# Substitutions in a minibinder against an actinomycete acetyltransferase

The target was an acetyltransferase from Actinomycetes.

Target sequence: MEDLRDPLDFGRFVDELVAAALPESPRKPGYVKCTYLWIVEGDVVLGSLAIRHELNDFGLNEGGHIGYSVRPSARRRGHASKALNDALPVARELGISRVLVTCDEDNAGSRATIEKNSGLYEDSRNGKRRYWINTH

Starting binder sequence: VKLLQLKLKKKELILKKASEKAIQYIIANSNGDDDDDDDEKNKIIEFLYDEIEKRIKEIAKKNGKTFPDIFEVVIQ

In silico complex, binder last:
Amino acid sequence: MEDLRDPLDFGRFVDELVAAALPESPRKPGYVKCTYLWIVEGDVVLGSLAIRHELNDFGLNEGGHIGYSVRPSARRRGHASKALNDALPVARELGISRVLVTCDEDNAGSRATIEKNSGLYEDSRNGKRRYWINTH
Amino acid sequence: VKLLQLKLKKKELILKKASEKAIQYIIANSNGDDDDDDDEKNKIIEFLYDEIEKRIKEIAKKNGKTFPDIFEVVIQ
């Protein structure tokens, strides 16, 4: 077993775990600049949120501007909704007047999160519901 | 709950990049606040967050910092 405290070994360990346990992203969405933020409570990382600075074809049709993840043990406790709300002024400072946020058609938690943040449904594409949220 | 940006020294850049890569994969494959992902995927995601958090705490301790001191408020 490799020493996970070594930064290089940790990076490789993460890559191997992701490759073995999660499906590889089947799409190469093209590079866009992204801001990575952490959802934190006290000494605990509860999740993460990414703001894509612009929409390429993948972002426009599937990923949106903002994606987020709440660790399974912390889900359904309002953390995603708070994080999305707090991300809106960050997106505004990045020059994004309206953010596209998406969720899987069957993702009731994410749908509720987006709608609580005043998401306006536009359409669905590739099994994703697409919503717009004003950042002002 | 706070939304924070991780600030690490140059020597910790590998951990920062590895953590962001893990989160990028997680977000791409399990987006949002729903737990309808399968149990095995959820176990891996939970483990990744545990390991990331543990590693960040170790770096804070090595640098004589508390966990909150390695984060900064997002600045435009």
């Amino acid at each position: 077993m490799e020493d996970l405290r070594d930064p290089l070994d940790f990076g490789r360990f993460v890559d191997e775990l992701v490759a073995a346990a999660l499906p590889e992203s089947p799409r190469k969405p093209g590079y866009v600049k992204c801001t990575y933020l952490w959802i934190v409570e006290g000494d605990v990382v509860l999740g993460s949120l990414a703001i894509r600075h612009e929409l390429n074809d993948f972002g426009l049709n599937e990923g949106g501007h903002i994606g987020y993840s709440v660790r399974p043990s912390a889900r359904r406790r309002g953390h995603a909704s708070k994080a999305l709300n707090d991300a809106l002024p960050v997106a505004r400072e990045l020059g994004i007047s309206r953010v596209l946020v998406t969720c899987d058609e069957d993702n009731a938690g994410s749908r509720a999160t987006i709608e609580k943040n005043s998401g306006l449904y536009e359409d669905s594409r590739n099994g994703k519901r697409r919503y717009w949220i004003n950042t002002h | 709950v706070k939304l924070l940006q991780l600030k690490l020294k140059k020597k910790e850049l590998i951990l920062k990049k590895a953590s962001e890569k893990a989160i990028q994969y997680i977000i791409a494959n399990s987006n949002g606040d729903d737990d309808d992902d399968d149990d095995e995927k959820n176990k891996i995601i939970e483990f990744l967050y545990d390991e990331i958090e543990k590693r960040i705490k170790e770096i804070a301790k090595k640098n004589g910092k508390t966990f909150p001191d390695i984060f900064e408020v997002v600045i435009q």

All structures were modeled, and every statement about binding is a prediction from those models rather than a measurement.

## The central loop and first helix

The interaction made by the D35I mutant was predicted to gain strength over the starting sequence. Asp35, in the binder's central loop, had made no lasting contact, whereas Ile35 lay against target Arg76, probably using the nonpolar part of that side chain. This mutant became the parent sequence.

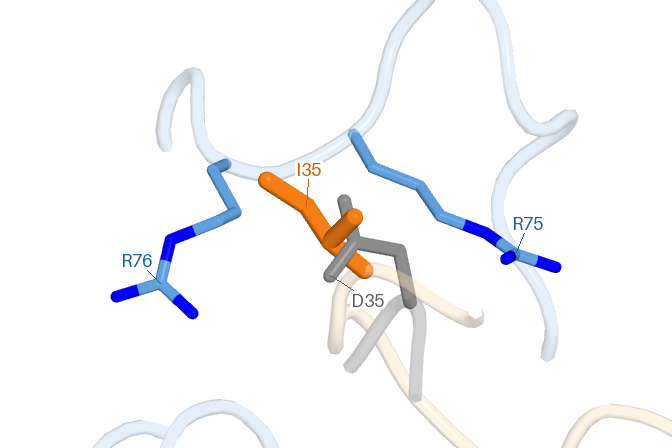
D35I near target Arg75 and Arg76, with the old side chain in gray, the new one in orange and target residues in blue. Each close-up shows one of several predicted models, with close polar atoms joined by dashes; the discussion ignores those that don't recur across predictions.

Carrying A18L, the binder was expected to be weaker than the parent sequence. In its first helix, Leu18 kept alanine's contact with target Phe10 and also reached Gly11, but binder Ile14, Ser19 and Ala22 lost target Leu8, Trp38 and Val14, respectively. The larger side chain may have unsettled its neighbors in this background, and it was not kept.

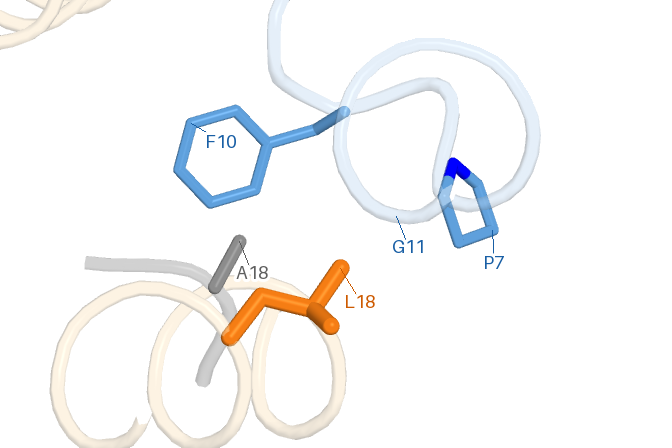
A18L beside target Pro7, Phe10 and Gly11.

## Contacts along the target's strands

The I27V/E46Q/F71E mutant seemed, in the model, to bind less strongly than the parent sequence. Binder Val27 still met target Gly67 and Tyr68. However, neutral Gln46 gave up the salt bridge to target Arg71, and charged Glu71 abandoned the nonpolar contacts that binder Phe71 had made with target Trp38 and Val40. Either loss could explain the decline.

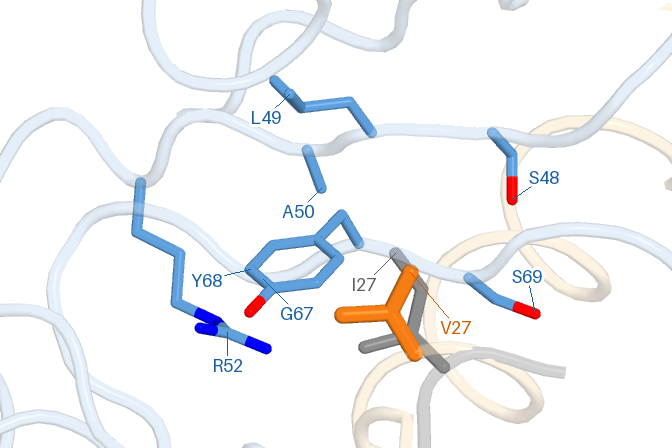
I27V among target Ser48, Leu49, Ala50, Gly67 and Tyr68.

In silico, the affinity of the L3G/Q24K/I52T mutant declined relative to the parent sequence. Glycine removed the side chain with which the binder's N-terminal strand had touched target Leu37, Asp86 and Ala87. Binder Lys24 lost the hydrogen bond to target Tyr36, and Thr52 kept target Trp38 but not Phe10. The binder also shifted, losing the backbone pairing of its Lys2 with target Val40. No single substitution could be blamed.

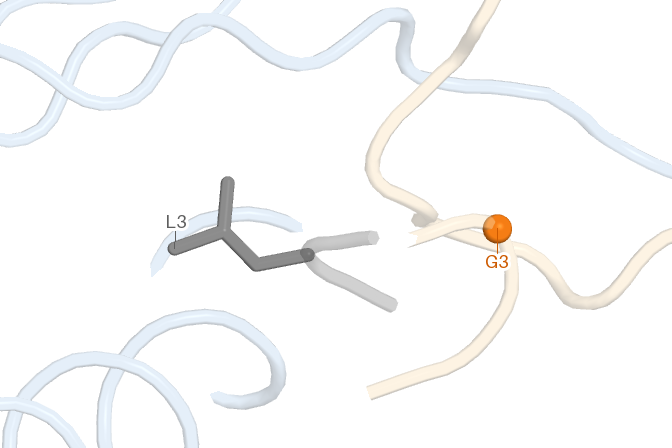
L3G, with the old binder overlaid on the new pose and no target residue near enough to draw.

When introduced together, Q5L, Q24A and L48N were predicted to impair binding severely. Binder Leu5 still touched target Leu37, but Ala24 could not hydrogen-bond to target Tyr36. In the second helix, Asn48 lost leucine's contacts with target Phe10, Phe13 and Leu17, and the binder moved. A polar amide suits that greasy patch poorly, making L48N a plausible cause, though it was not tested alone.

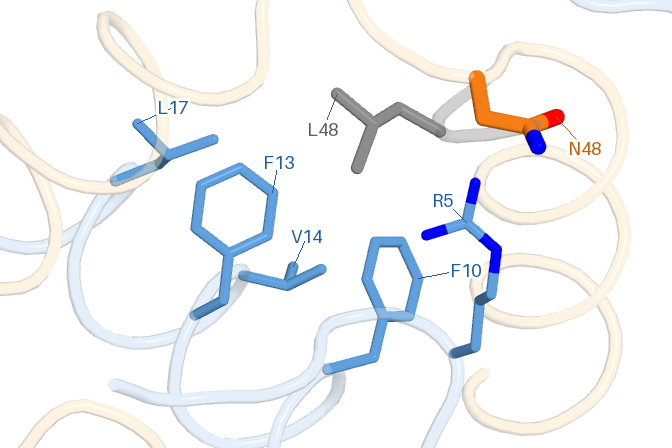
L48N facing target Phe10, Phe13, Val14 and Leu17.

The interaction made by the Y49F/E53Q/P68Q mutant was computed to be stronger than that of the parent sequence. Binder Phe49 shed tyrosine's hydrogen bonds to target Ser48 and Ser69 but stayed against Trp38, Val45, Gly47, Ser48 and Arg71, suggesting that the ring mattered more than the hydroxyl. Binder Gln53 lost a salt bridge to target Arg71, kept its hydrogen bond to the Val45 backbone and added contact with Val44. Binder Gln68 hydrogen-bonded to the backbone of target Gly42, which proline had only grazed. All three substitutions entered the parent sequence, their separate contributions unresolved.

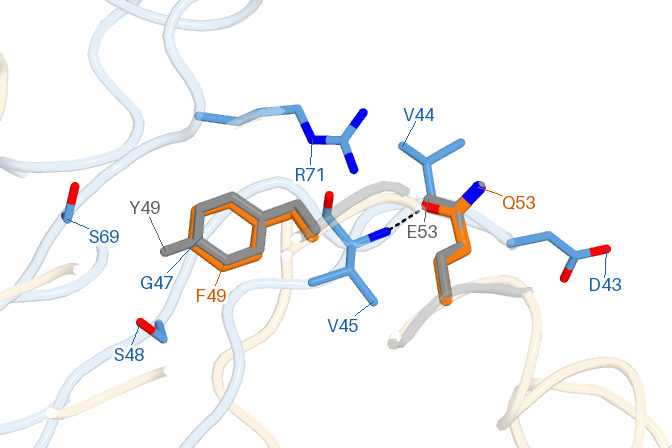
Y49F and E53Q with target Val44, Val45, Gly47, Ser48, Ser69 and Arg71.

Carrying A18L, Q24E and V74P, the binder was predicted to be stronger than the parent sequence, and this mutant replaced it. Binder Leu18 again touched target Phe10 and Gly11, and Glu24 preserved the hydrogen bond to target Tyr36. Binder Pro74 kept valine's contacts with target Leu37 and Val90, while neighboring Ile75 gained target Glu93, perhaps because proline restrained the tail. Since A18L alone had been unfavorable, either the other substitutions outweighed it or its effect depended on the background.

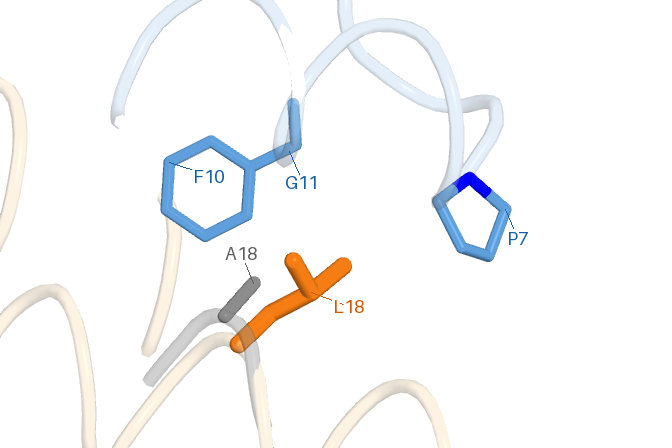
A18L in the triple mutant, beside target Pro7, Phe10 and Gly11.

## The central loop and its flanking helices

The K17I/I26L/D34G mutant appeared in the model to bind less strongly than the parent sequence. Binder position 17 stayed clear of the target, and Leu26, like isoleucine, only brushed it. In the loop, Gly34 kept a backbone hydrogen bond to target Arg75 and added one to Asn107, but lacked the side chain that had rested against Asn107. Glycine may also have loosened the loop.

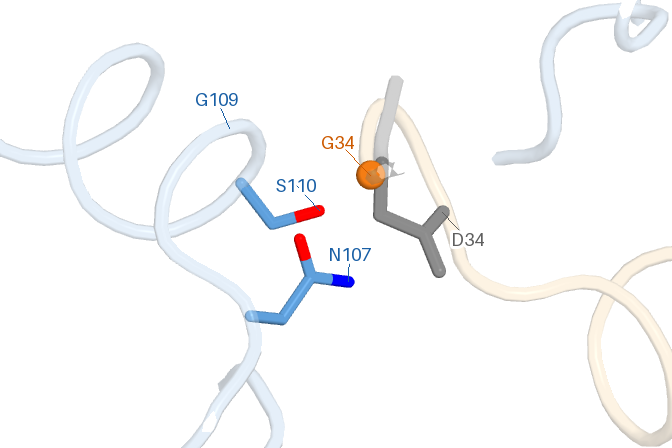
D34G near target Asn107, Gly109 and Ser110.

In silico, the affinity of the I26L/D34G/N63Q mutant also fell below that of the parent sequence. Binder position 63 did not engage the target with either side chain, and Leu26 and Gly34 behaved as before. The repeated decline pointed toward the shared substitutions, of which D34G changed the contacts more.

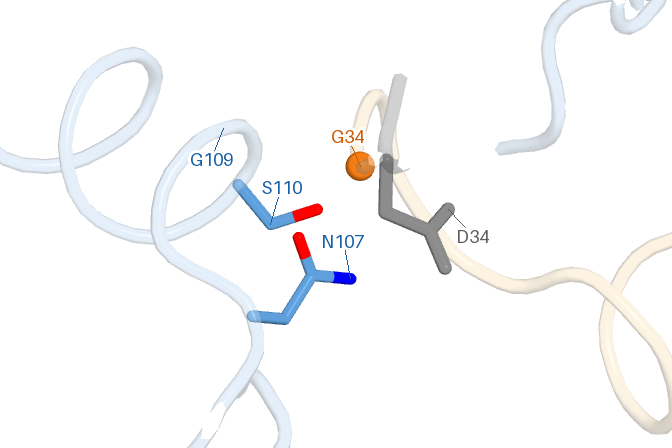
D34G in the mutant that also carried I26L and N63Q, near target Asn107, Gly109 and Ser110.

When introduced together, S19A, S30G and I45T had no appreciable effect on predicted binding. Binder Ala19 still touched target Trp38, and Thr45 still touched target Pro72. Gly30 lost serine's hydrogen bonds to target Ser69 and Arg75, although binder Asn42 gained one to Arg75 and may have compensated. The parent sequence was retained.

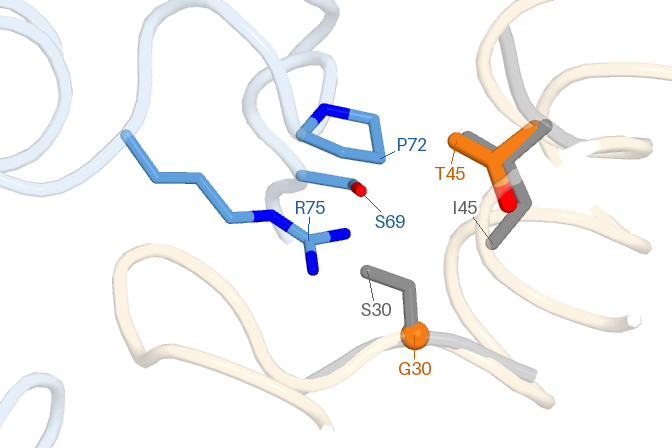
I45T and S30G with target Ser69, Pro72 and Arg75.

The interaction made by the G32S/D33Q/Q53L mutant was predicted to lose a great deal of strength against the parent sequence. Binder Ser32 hydrogen-bonded to target Asn107 in place of glycine's backbone pairing with Val70. Gln33 only skimmed the target, where aspartate had touched Arg75 and Ala80 and hydrogen-bonded to the Arg76 backbone. Binder Asp34 and Ile35 lost their contacts too, while Leu53 could not hydrogen-bond to target Val45. The loop's fit probably depended on glycine's flexibility or aspartate's short acidic side chain, but Q53L may have contributed.

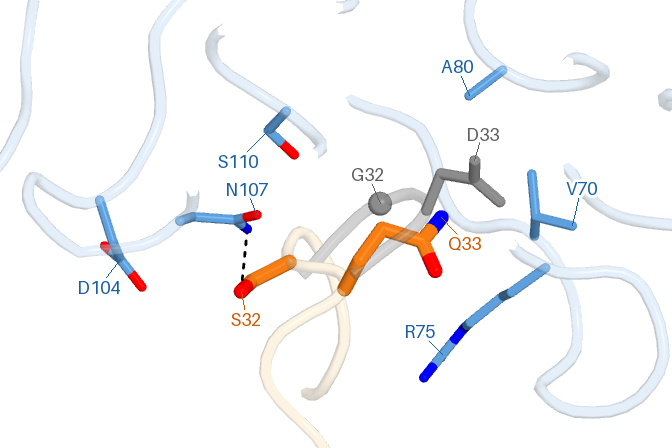
D33Q and G32S near target Val70, Arg75, Ala80 and Asn107, with the old binder overlaid on the new pose.

## The helical faces and N-terminal strand

Carrying N42R, E51Q and I52V, the binder was expected to be weaker than the parent sequence. Binder Arg42 remained against target Pro72, Gln51 moved from target Phe10 to Phe13, and the shorter Val52 kept target Trp38 but lost Phe10. As with I52T, reduced coverage of Phe10 accompanied the decline, though neither mutant isolated position 52.

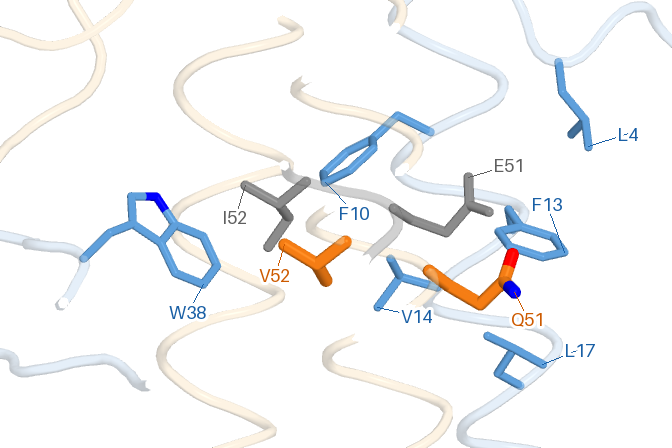
I52V and E51Q with target Phe10, Phe13 and Trp38.

The K54R mutant seemed to bind about as strongly as the parent sequence in the model. Binder Lys54 had made no lasting contact, and arginine only grazed target Leu4 and Arg5, consistent with a peripheral position. It was not adopted.

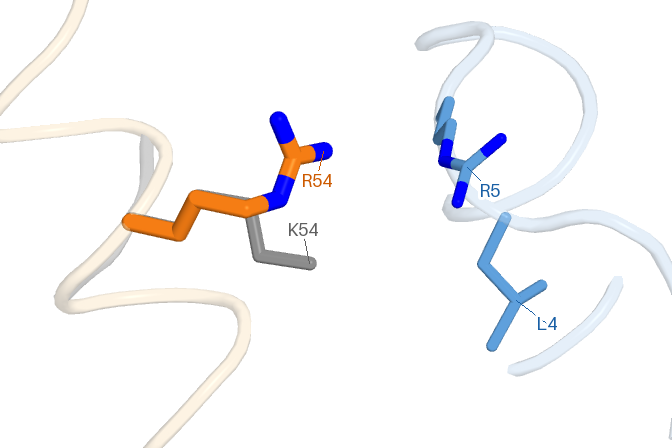
K54R near target Leu4 and Arg5.

In silico, the affinity of the S19A/I26L/I45T mutant was on par with the parent sequence, which stayed in place. Binder Ala19 and Thr45 again preserved contact with target Trp38 and Pro72, respectively, and Leu26 only brushed target Ser69. Tolerance of I26L here made D34G the likelier cause of the declines seen when the two were paired.

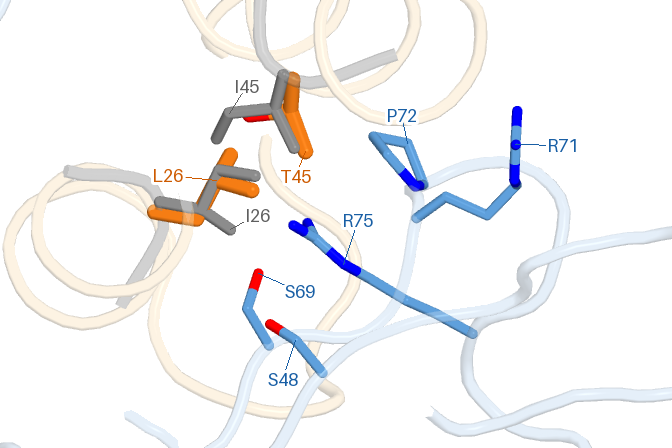
I45T and I26L with target Ser48, Ser69, Arg71 and Pro72.

When introduced into the binder, I23N left predicted binding essentially unchanged and was not kept. Asn23 still lay against target Tyr36 and Trp38, and it traded contact with Ser48 for a hydrogen bond to the Leu37 backbone. That polar partner may explain why an amide was tolerated here.

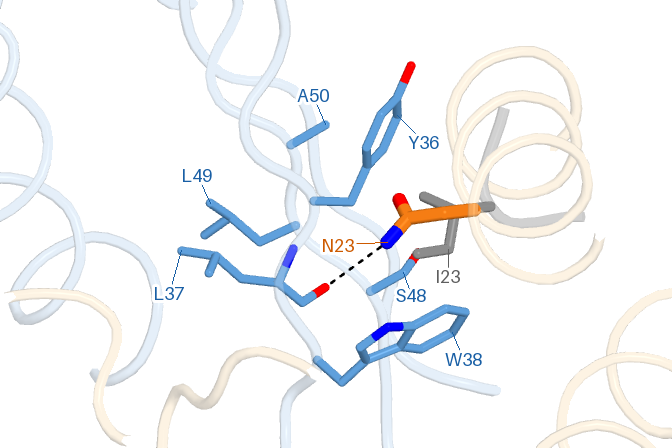
I23N beside target Tyr36, Leu37, Trp38 and Ser48.

The interaction made by the L4Q mutant was computed to be weaker than that of the parent sequence. Binder Gln4 kept the backbone pairing with target Trp38 but lost leucine's contact with Val40. A new hydrogen bond from binder Gln53 to target Arg71 did not make up the difference, suggesting that this strand needed a nonpolar side chain as well as its backbone bonds.

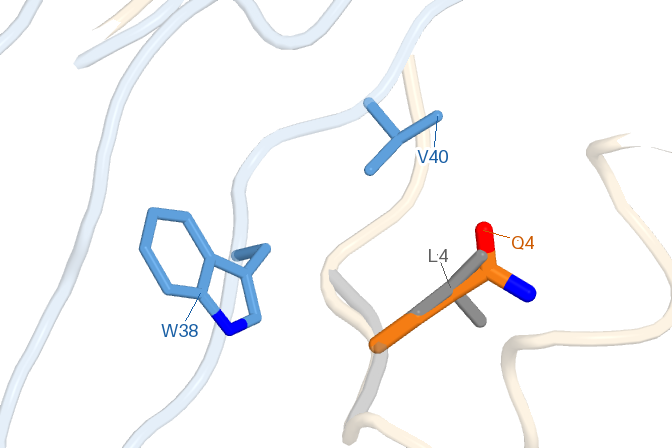
L4Q beside target Trp38 and Val40.

## The assembled interface

The best design combined A18L, Q24E, D35I, Y49F, E53Q, P68Q and V74P. It was predicted to bind far more strongly than the starting sequence, through a confidently modeled interface.

Final binder sequence: VKLLQLKLKKKELILKKLSEKAIEYIIANSNGDDIDDDDEKNKIIEFLFDEIQKRIKEIAKKNGKTFQDIFEVPIQ

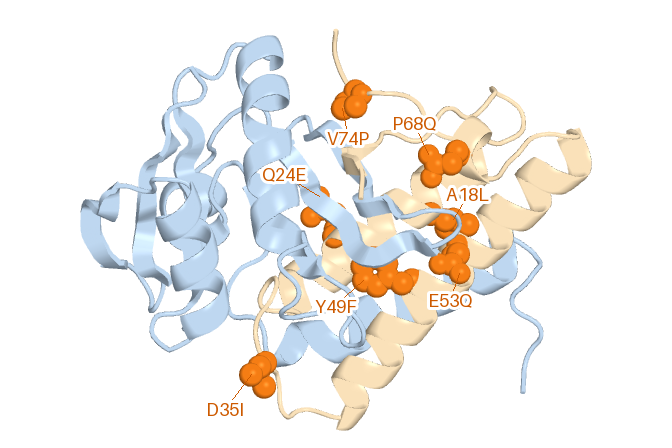
The whole final complex, with the target in pale blue, the binder in pale orange and side chains that differ from the start as orange spheres.

## What the target wants from a binder

The predictions favor nonpolar coverage of the target's strands and its N-terminal helix. Binder Leu3 and Leu4 covered target Leu37 and Val40 while their strand paired with the target backbone, and binder Phe49 and Phe71 met target Trp38. Binder Leu48 covered target Phe10, Phe13 and Leu17, and Ile52 spanned target Phe10 and Trp38.

Around these patches, the predictions favor well-placed polar groups: glutamine or glutamate at binder position 24 for target Tyr36, Glu46 for target Arg71, Gln53 for the backbone of target Val45, and Gln68 for that of target Gly42. In the binder's central loop they favor Gly32, Asp33 and Asp34, followed by nonpolar Ile35 against target Arg76. Binder positions 19, 23, 26, 30, 45 and 54 tolerated the changes tried.

The predictions argue against smaller or polar replacements at binder positions 3, 4, 48, 52 and 71, against neutralizing Glu46, and against disturbing positions 32 to 34. Support is most direct for Ile35 and Leu4, which were tested by single substitutions, while most other preferences are inferred from combined mutants.